Mutations in a minibinder against a YbhB/YbcL family protein

The target is a YbhB/YbcL family Raf kinase inhibitor-like protein.

Target sequence: MAFNITTTAFENAKAIPKDHTCDGEDLSPRIRWDGEPKGTVSFALIMEDPDAPGGTFCHWIVYNLPPDCHELEKIIPKKKHLDNEAIQGKNDFGKIGYNGPCPPPGTEHRYFFRIFALKKKLPPEGINSLEEFYSAIDGSKLDEAEYMGKYYRNK

Starting binder: QKNELSAKEYIEYLAEQAGRGPQKQIEWFLKAYKKNPEEYRKAVEESLGNPELREIAEELKKLMQ

Structure prediction before any mutation:
């Protein structure tokens, strides 16, 4: 099967529930992936918003997910080192882990969850931006998949 | 475009984001200011007169100097 990323929290290209946003409890959704190519040594996951006022905004960076790991449970703790040795980087709010959609009131943004199958583990330090993330995976990516949700905030 | 904010709307948004770590959005505000200095300077000056926006407006004014 093709490499894929899914969640039960919302349908692809549909609204992200408030519980996963700044208008609710700001909790990470459950994420699952499957279908990675042979030779995968680790996974990395990001959440990014290309519709933000000044460019693409980083909401979540997770890396060094083990090759036998195919799920992030909901409500991942906001700490750098996870129980399975995976690492969370700093998001563009300047915080470790997940912070959910918070677009300007009266706007709707798209939020892309991207999963990367990598042929190497990444260095445990120094990944605290999308720029650093994409630089670190350069040349190591075997495959990637995406899932998208939208979020609109009332004025 | 749906993603464009006026300078005033941007200041209002930054005020709301104060508890969430707005530094990336402030950097982008300053870049937009460089492209449109008169609009942004005027919006910041007007926002100093609004108690709800004064704190962020004072911070932005310092950074724009």
């Amino acid at each position: 099967m093709a490499f894929n990323i899914t969640t039960t929290a919302f349908e692809n290209a549909k609204a992200i529930p408030k519980d996963h946003t700044c208008d609710g409890e700001d909790l990470s959704p459950r994420i699952r992936w499957d279908g990675e190519p042979k030779g995968t040594v680790s996974f990395a996951l990001i959440m990014e918003d290309p519709d933000a006022p000044g460019g693409t905004f980083c909401h979540w960076i997770v890396y060094n997910l083990p090759p036998d790991c195919h799920e992030l449970e909901k409500i991942i703790p906001k700490k750098k080192h996870l129980d399975n040795e995976a690492i969370q980087g700093k998001n563009d709010f300047g915080k470790i882990g997940y912070n959910g959609p918070c677009p300007p009131p009266g706007t709707e943004h798209r939020y892309f969850f991207r999963i990367f199958a990598l042929k190497k583990k990444l260095p445990p330090e120094g990944i605290n931006s999308l720029e650093e993330f994409y630089s670190a995976i350069d040349g190591s990516k075997l495959d990637e998949a995406e899932y998208m949700g939208k979020y609109y905030r009332n004025k | 475009q749906k993603n464009e904010l006026s300078a005033k709307e941007y200041i209002e948004y930054l005020a709301e984001q104060a508890g969430r770590g707005p530094q990336k959005q402030i950097e982008w505000f300053l870049k937009a200011y460089k492209k449109n200095p008169e609009e942004y300077r005027k919006a910041v000056e007007e926002s100093l007169g609004n108690p709800e926006l004064r704190e962020i407006a004072e911070e932005l004014k310092k950074l724009m100097q």

All structures here are computed, so every effect on binding is a prediction rather than a measurement.

The first variant changes the binder's N-terminal loop: Lys2 to His and Leu5 to Phe. Lys2 grazes target Thr107, and Leu5 rests against target Pro53 and Pro104. The pair is predicted to impair binding. His2 gains hydrogen bonds to the backbone of target Pro50 and Ala52, and Phe5 keeps both prolines, so the contacts do not explain the loss. The starting design remains the incumbent, the best so far.

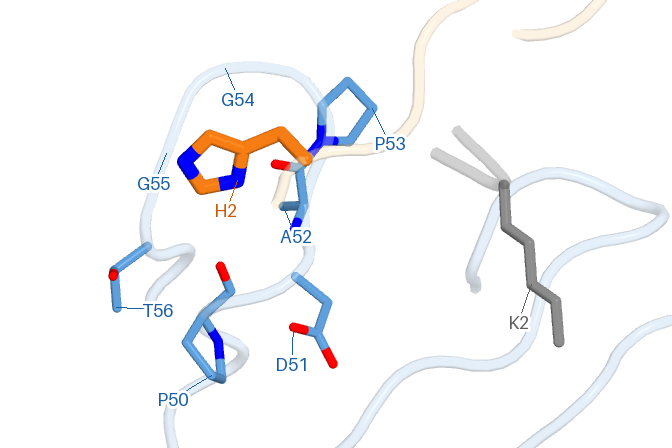
Lys2 to His near target Pro50 to Thr56, with the old side chain gray, the new one orange and target residues blue. Here and below, any dashes link polar atoms that lie close in one sampled model; the text goes by what most predictions agree on, which may be fewer bonds.

Next, loop residue Asn3 goes to Ala and helix 1 residue Arg20 to Ser. Asn3 only skims the target. Arg20 lies against target Cys22, Phe93 and Cys102, salt-bridges Asp26 and hydrogen-bonds to the Gly100 backbone. Predicted affinity is far lower, and the binder cannot be placed reliably. Serine lacks arginine's reach and charge, making it the likelier cause.

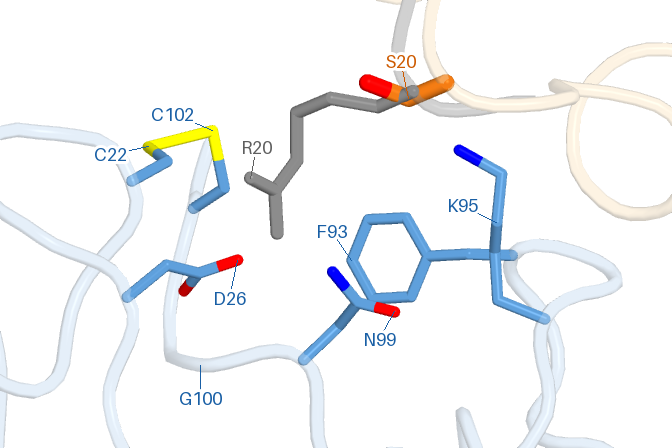
Arg20 to Ser, with target Cys22, Asp26, Phe93, Gly100 and Cys102.

Tyr13 to Gly removes a helix 1 ring that covers target Pro103 and Pro104 and hydrogen-bonds to the Cys102 backbone. This is predicted to be strongly deleterious. No dependable complex emerges, probably because glycine loses both interactions and also destabilizes helices.

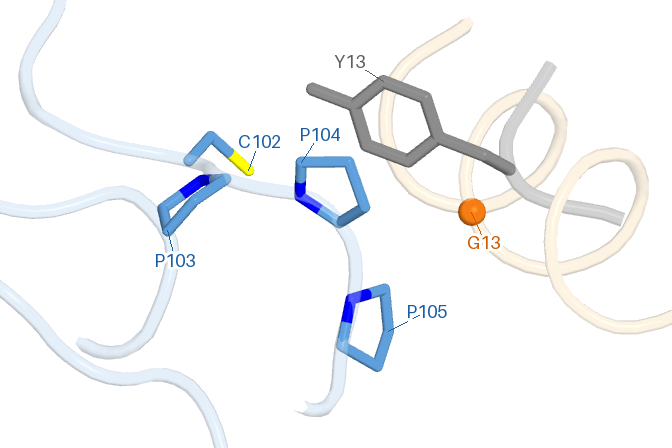
Tyr13 to Gly beside target Cys102 to Pro105.

Gln17 to Leu and Gly19 to Pro in helix 1 accompany Gln25 to Phe and Ala32 to Leu in helix 2. Gln17 brushes target Phe93 and Cys102, the Gly19 backbone hydrogen-bonds to target Lys95, Gln25 meets target Phe57, and Ala32 has no lasting contact. The set is predicted to improve binding and becomes the incumbent. Phe25 spans target Pro53 and Phe57, while the other new residues make little or no contact. Binder Tyr10 and Tyr13 gain interactions with Pro53, and Arg20 takes over the Lys95 bond. Better nonpolar coverage plausibly helps, though no mutation is isolated.

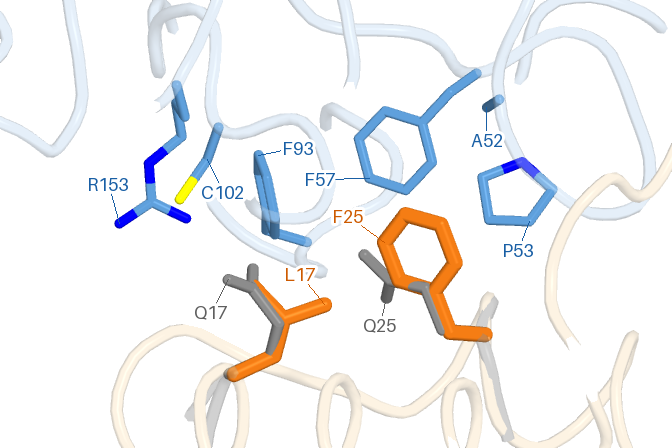
Gln25 to Phe and Gln17 to Leu, with target Pro53, Phe57, Phe93 and Cys102.

Another variant combines Tyr13 to Ile, Gly21 to Ile, Phe25 to Trp and Trp28 to His. Tyr13 and Phe25 share target Pro53, Gly21 in the interhelical loop grazes target Phe93, and Trp28 in helix 2 covers target Ala52 to Phe57. Predicted affinity is much lower, with no credible placement. Altering three interface rings together probably spoils the fit.

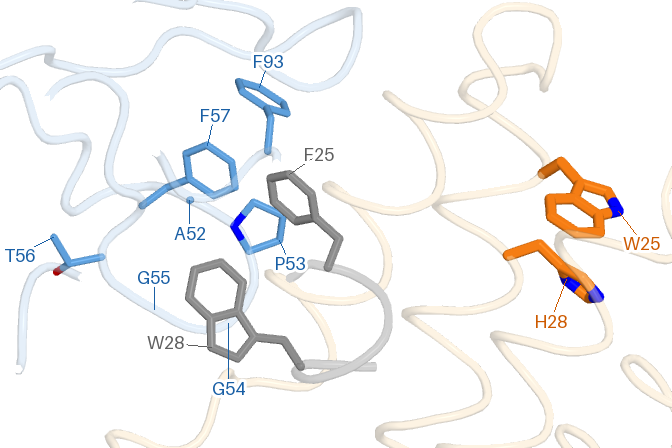
Trp28 to His and Phe25 to Trp, with target Ala52 to Phe57.

Lys24 to Glu reverses a helix 2 charge lying against target Phe57 and Asp92. It is predicted to impair binding severely, leaving the binder's position uncertain. Repulsion from Asp92 is a likely reason.

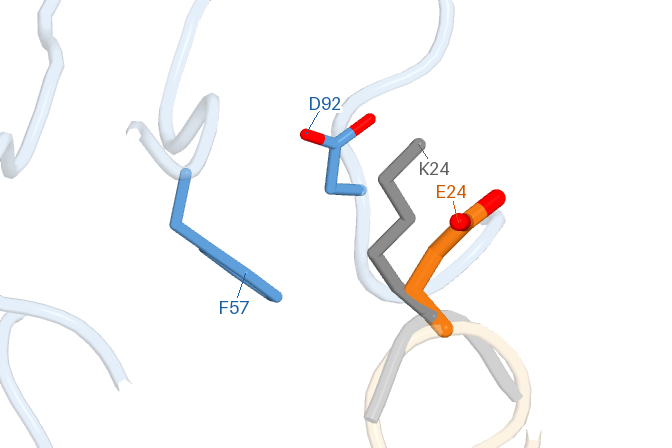
Lys24 to Glu near target Phe57 and Asp92.

Glu16 to Asp shortens the helix 1 residue that salt-bridges target Arg153, while Gln23 to Met replaces a helix 2 residue near target Phe93. Together they are predicted to be deleterious. Asp16 keeps the bridge and Met23 makes no persistent contact. Aspartate's weaker helix preference may contribute, but the contacts offer no clear explanation.

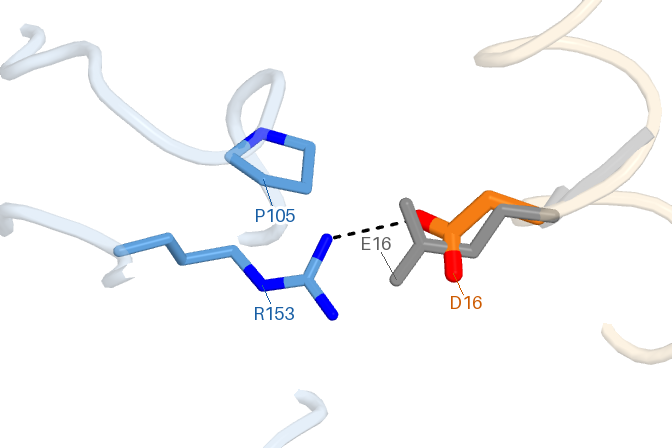
Glu16 to Asp, with target Pro105 and Arg153.

Gln1 to Ile, Asn3 to Ser and Leu5 to Tyr are joined by Glu16 to Ala. The old loop residues lie along target Pro53 to Gly55 and Pro104, and Glu16 pairs with target Arg153. Predicted affinity is far lower, and the model settles on no arrangement. The missing salt bridge or extra bulk at position 5 could be responsible.

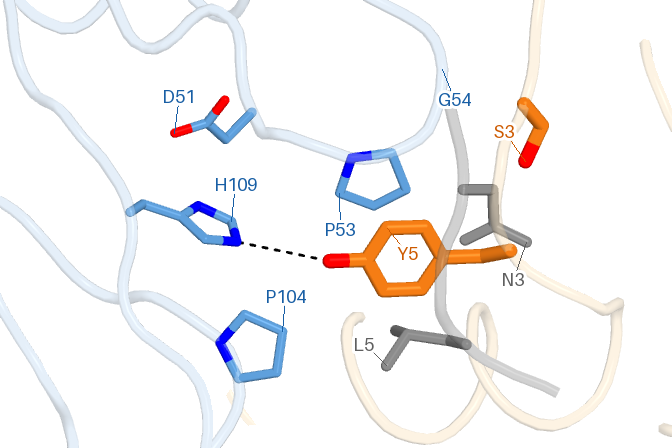
Leu5 to Tyr and Asn3 to Ser, with target Asp51, Pro53, Pro104 and His109.

Lys2 to Met, Glu16 to Lys, Arg20 to Ala and Lys24 to Glu alter four charges. Lys2 skims the target, while the others meet target Arg153, Asp26 and Asp92, respectively. The combination is predicted to be highly deleterious and yields no trustworthy complex. Glu24 alone was already damaging, and Lys16 presumably adds repulsion from Arg153.

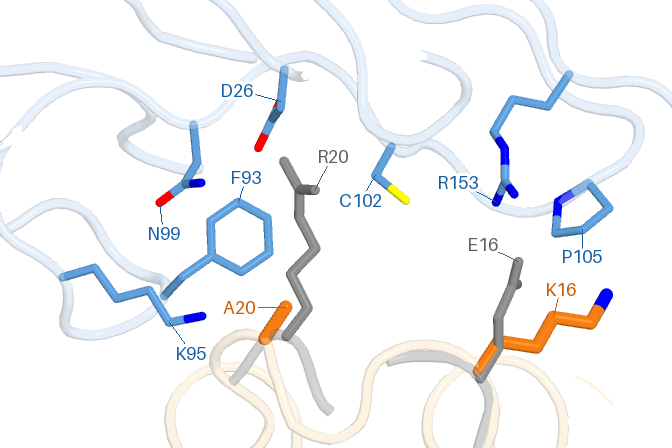
Arg20 to Ala and Glu16 to Lys, with target Asp26, Phe93, Cys102 and Arg153.

Tyr13 to Trp comes with Pro19 to Gln, Arg20 to His and Phe25 to Val. Tyr13 covers the target prolines, Pro19 brushes target Lys95, Arg20 bridges to target Asp26, and Phe25 spans target Pro53 and Phe57. These are predicted to impair binding greatly. Trp13 preserves the tyrosine's contacts, but the binder shifts, His20 loses the salt bridge, and Val25 meets target Phe93 instead. The smaller residues at 20 and 25 are the likelier causes.

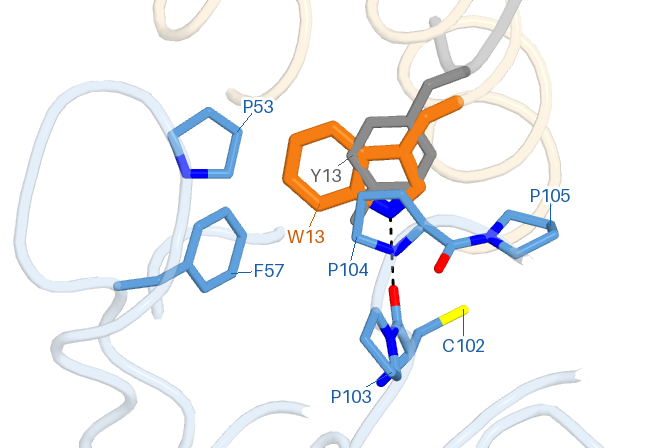
Tyr13 to Trp, with target Pro53, Phe57 and Cys102 to Pro105.

Lys2 to Arg changes a loop residue in light contact with target Ala52 to Gly54. Predicted affinity is higher, making this the incumbent. Arg2 salt-bridges target Asp51 and hydrogen-bonds to the Pro50 and Gly54 backbones. Its guanidinium group offers more hydrogen bonds than lysine's amine, which apparently outweighs the like charge of nearby target Arg110.

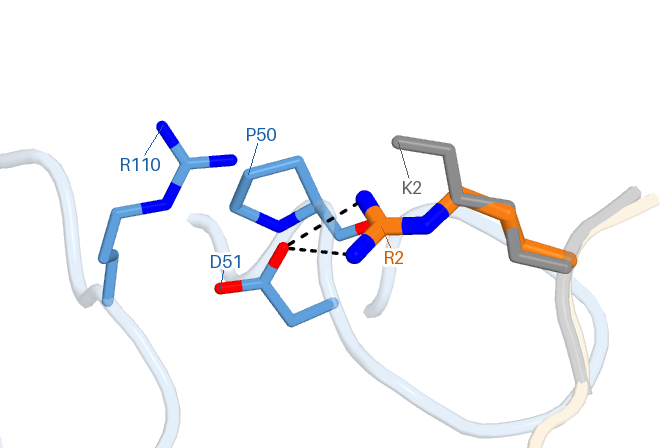
Lys2 to Arg, with target Pro50, Asp51 and Arg110.

Arg2 to Lys and Arg20 to Lys replace the partners of target Asp51 and Asp26. They are predicted to impair binding. Lys2 has no steady partner, and Lys20 retains Asp26 but loses target Cys22 and Gly100. Positive charge alone seems insufficient to replace arginine.

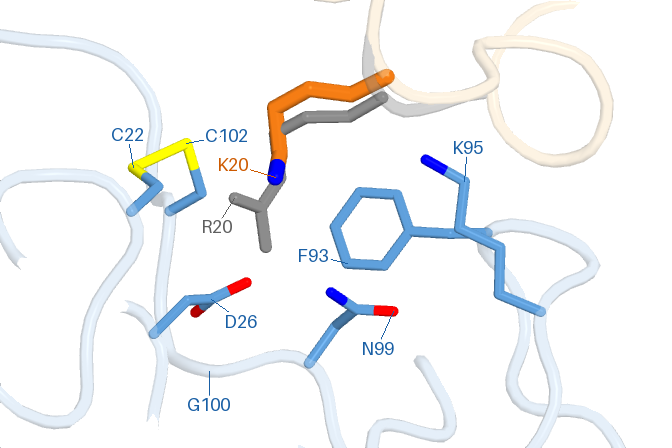
Arg20 to Lys, with target Cys22, Asp26, Phe93, Gly100 and Cys102.

Arg2 to Gln and Lys24 to His change the residues meeting target Asp51 and Asp92. Predicted affinity is much lower. Gln2 disengages, His24 keeps only target Phe57, and binder Leu5 and Tyr10 lose interactions with target Pro53. Removing positive charge beside both aspartates probably loosens the interface.

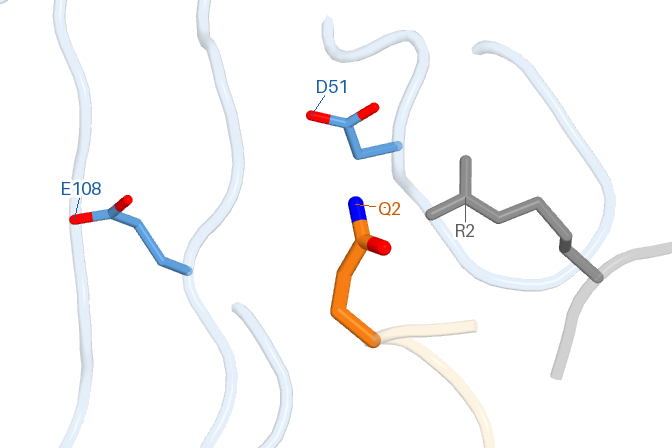
Arg2 to Gln near target Asp51 and Glu108.

Gln1 to Arg is paired with Tyr10 to Trp in helix 1. Gln1 touches target Gly54, while Tyr10 rests on target Pro53 and hydrogen-bonds to its backbone. The variant is predicted to be deleterious. Arg1 only grazes target Asp51, and Trp10 keeps the proline contact without the hydrogen bond, suggesting that the tyrosine hydroxyl is useful.

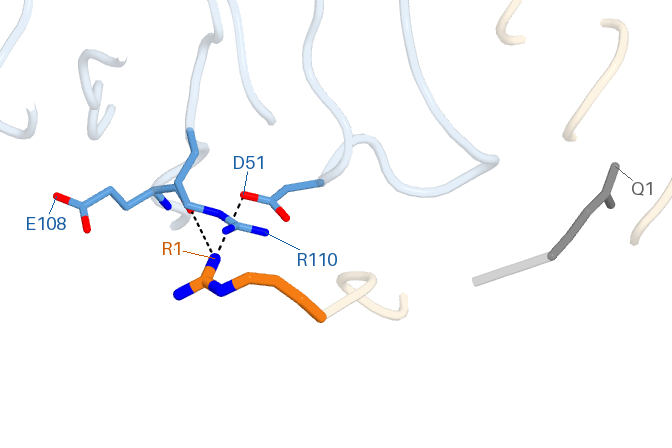
Gln1 to Arg near target Asp51, Glu108 and Arg110.

Tyr10 to Glu, Tyr13 to Phe, Glu16 to Ile and Trp28 to Lys replace residues that meet target Pro53, Cys102, Arg153 and Phe57, respectively. Predicted affinity is far lower, with no reliable binding mode. Charges replace two rings while a hydroxyl and a salt bridge disappear, so several causes are plausible.

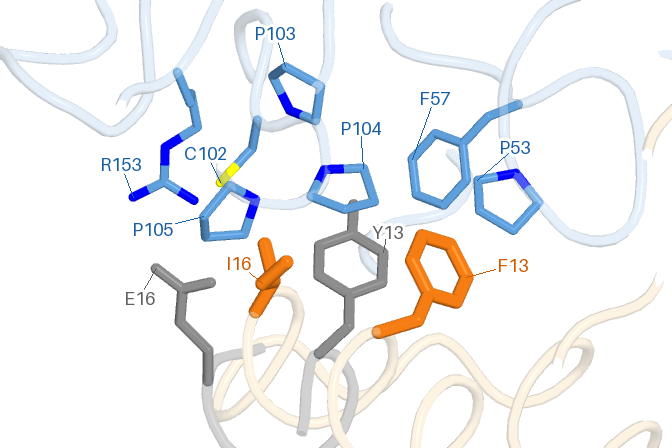
Tyr13 to Phe and Glu16 to Ile, with target Pro53, Cys102 to Pro105 and Arg153.

Asn3 to Thr changes a loop residue resting on target Pro53, and Leu14 to Ile a helix 1 residue without stable target contact. The pair is predicted to be beneficial and becomes the incumbent. Thr3 keeps Pro53 and hydrogen-bonds to target His109 and the Asp51 backbone, while Arg2 gives up its salt bridge and settles against target Ala52 and Gly55. Ile14 remains uninvolved, so threonine pinning the loop is the likelier explanation.

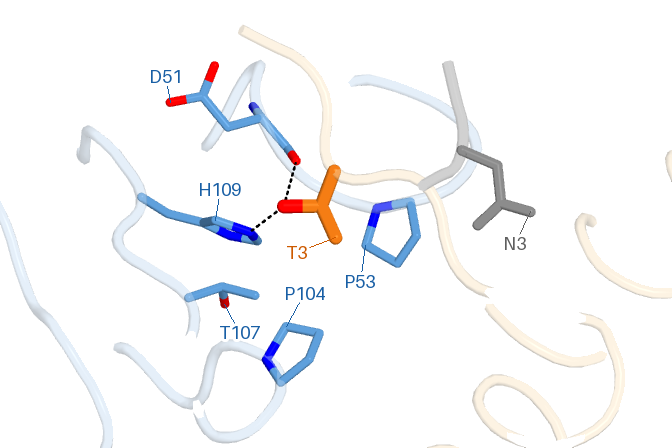
Asn3 to Thr, with target Asp51, Pro53 and His109.

Gly21 to Val enlarges an interhelical loop residue that brushes target Asp92 and Phe93. It is predicted to impair binding sharply. Val21 has no lasting contact, the binder shifts, and its Arg2 and Thr3 lose interactions. The turn may need a backbone shape that glycine adopts more easily.

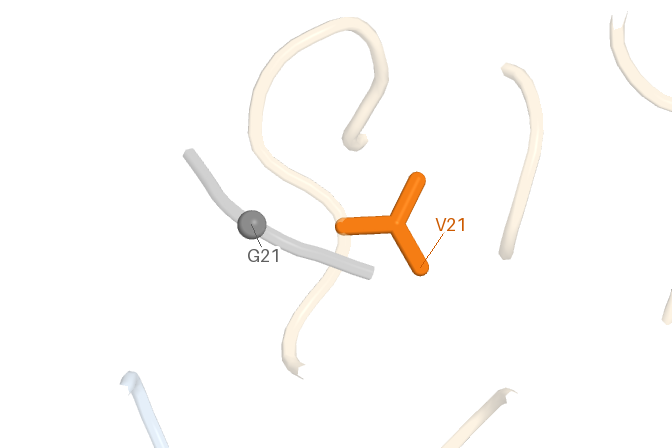
Gly21 to Val, with no target residue close enough to be drawn.

Thr3 to Val, Leu5 to Tyr, Tyr13 to Val and Phe25 to Leu change residues that all touch target Pro53. Predicted affinity is far lower, and placement is uncertain. Losing the threonine hydroxyl and the rings at 13 and 25 probably outweighs anything Tyr5 adds.

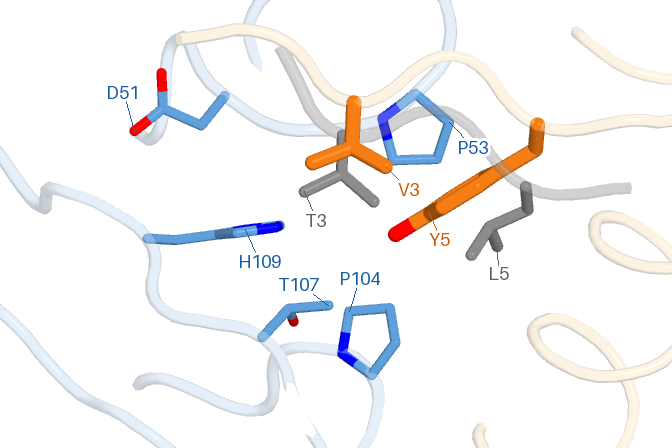
Thr3 to Val and Leu5 to Tyr, with target Asp51, Pro53, Pro104 and His109.

The best design carries Arg2, Thr3, Ile14, Leu17, Pro19, Phe25 and Leu32. Its predicted affinity is far higher than the starting binder's, and its interface is modelled with confidence.

Final binder: QRTELSAKEYIEYIAELAPRGPQKFIEWFLKLYKKNPEEYRKAVEESLGNPELREIAEELKKLMQ

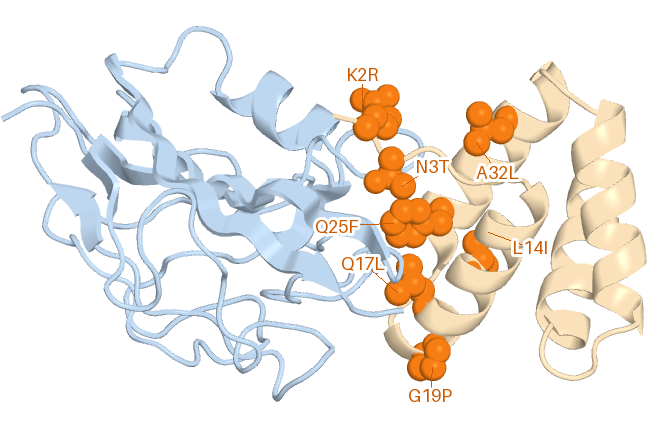
The final complex, with the target pale blue, the binder pale orange and side chains that differ from the start as orange spheres.

The predictions favor a binder that covers target Pro53, Phe57, Pro103 and Pro104 with nonpolar surface: leucine at binder position 5, tyrosines at 10 and 13 that also hydrogen-bond to the target backbone, phenylalanine at 25 and tryptophan at 28. Around these they favor Glu16 facing target Arg153, Arg20 facing Asp26 and Lys24 beside Asp92, with Arg2 and Thr3 holding the binder's N-terminal loop near target Asp51. Single mutations give the clearest support for Arg2, Tyr13, Gly21 and Lys24; the other preferences rest on combined changes. The predictions argue against stripping interface rings, shortening Arg20, placing an acid at 24 or putting a branched side chain in the turn at 21.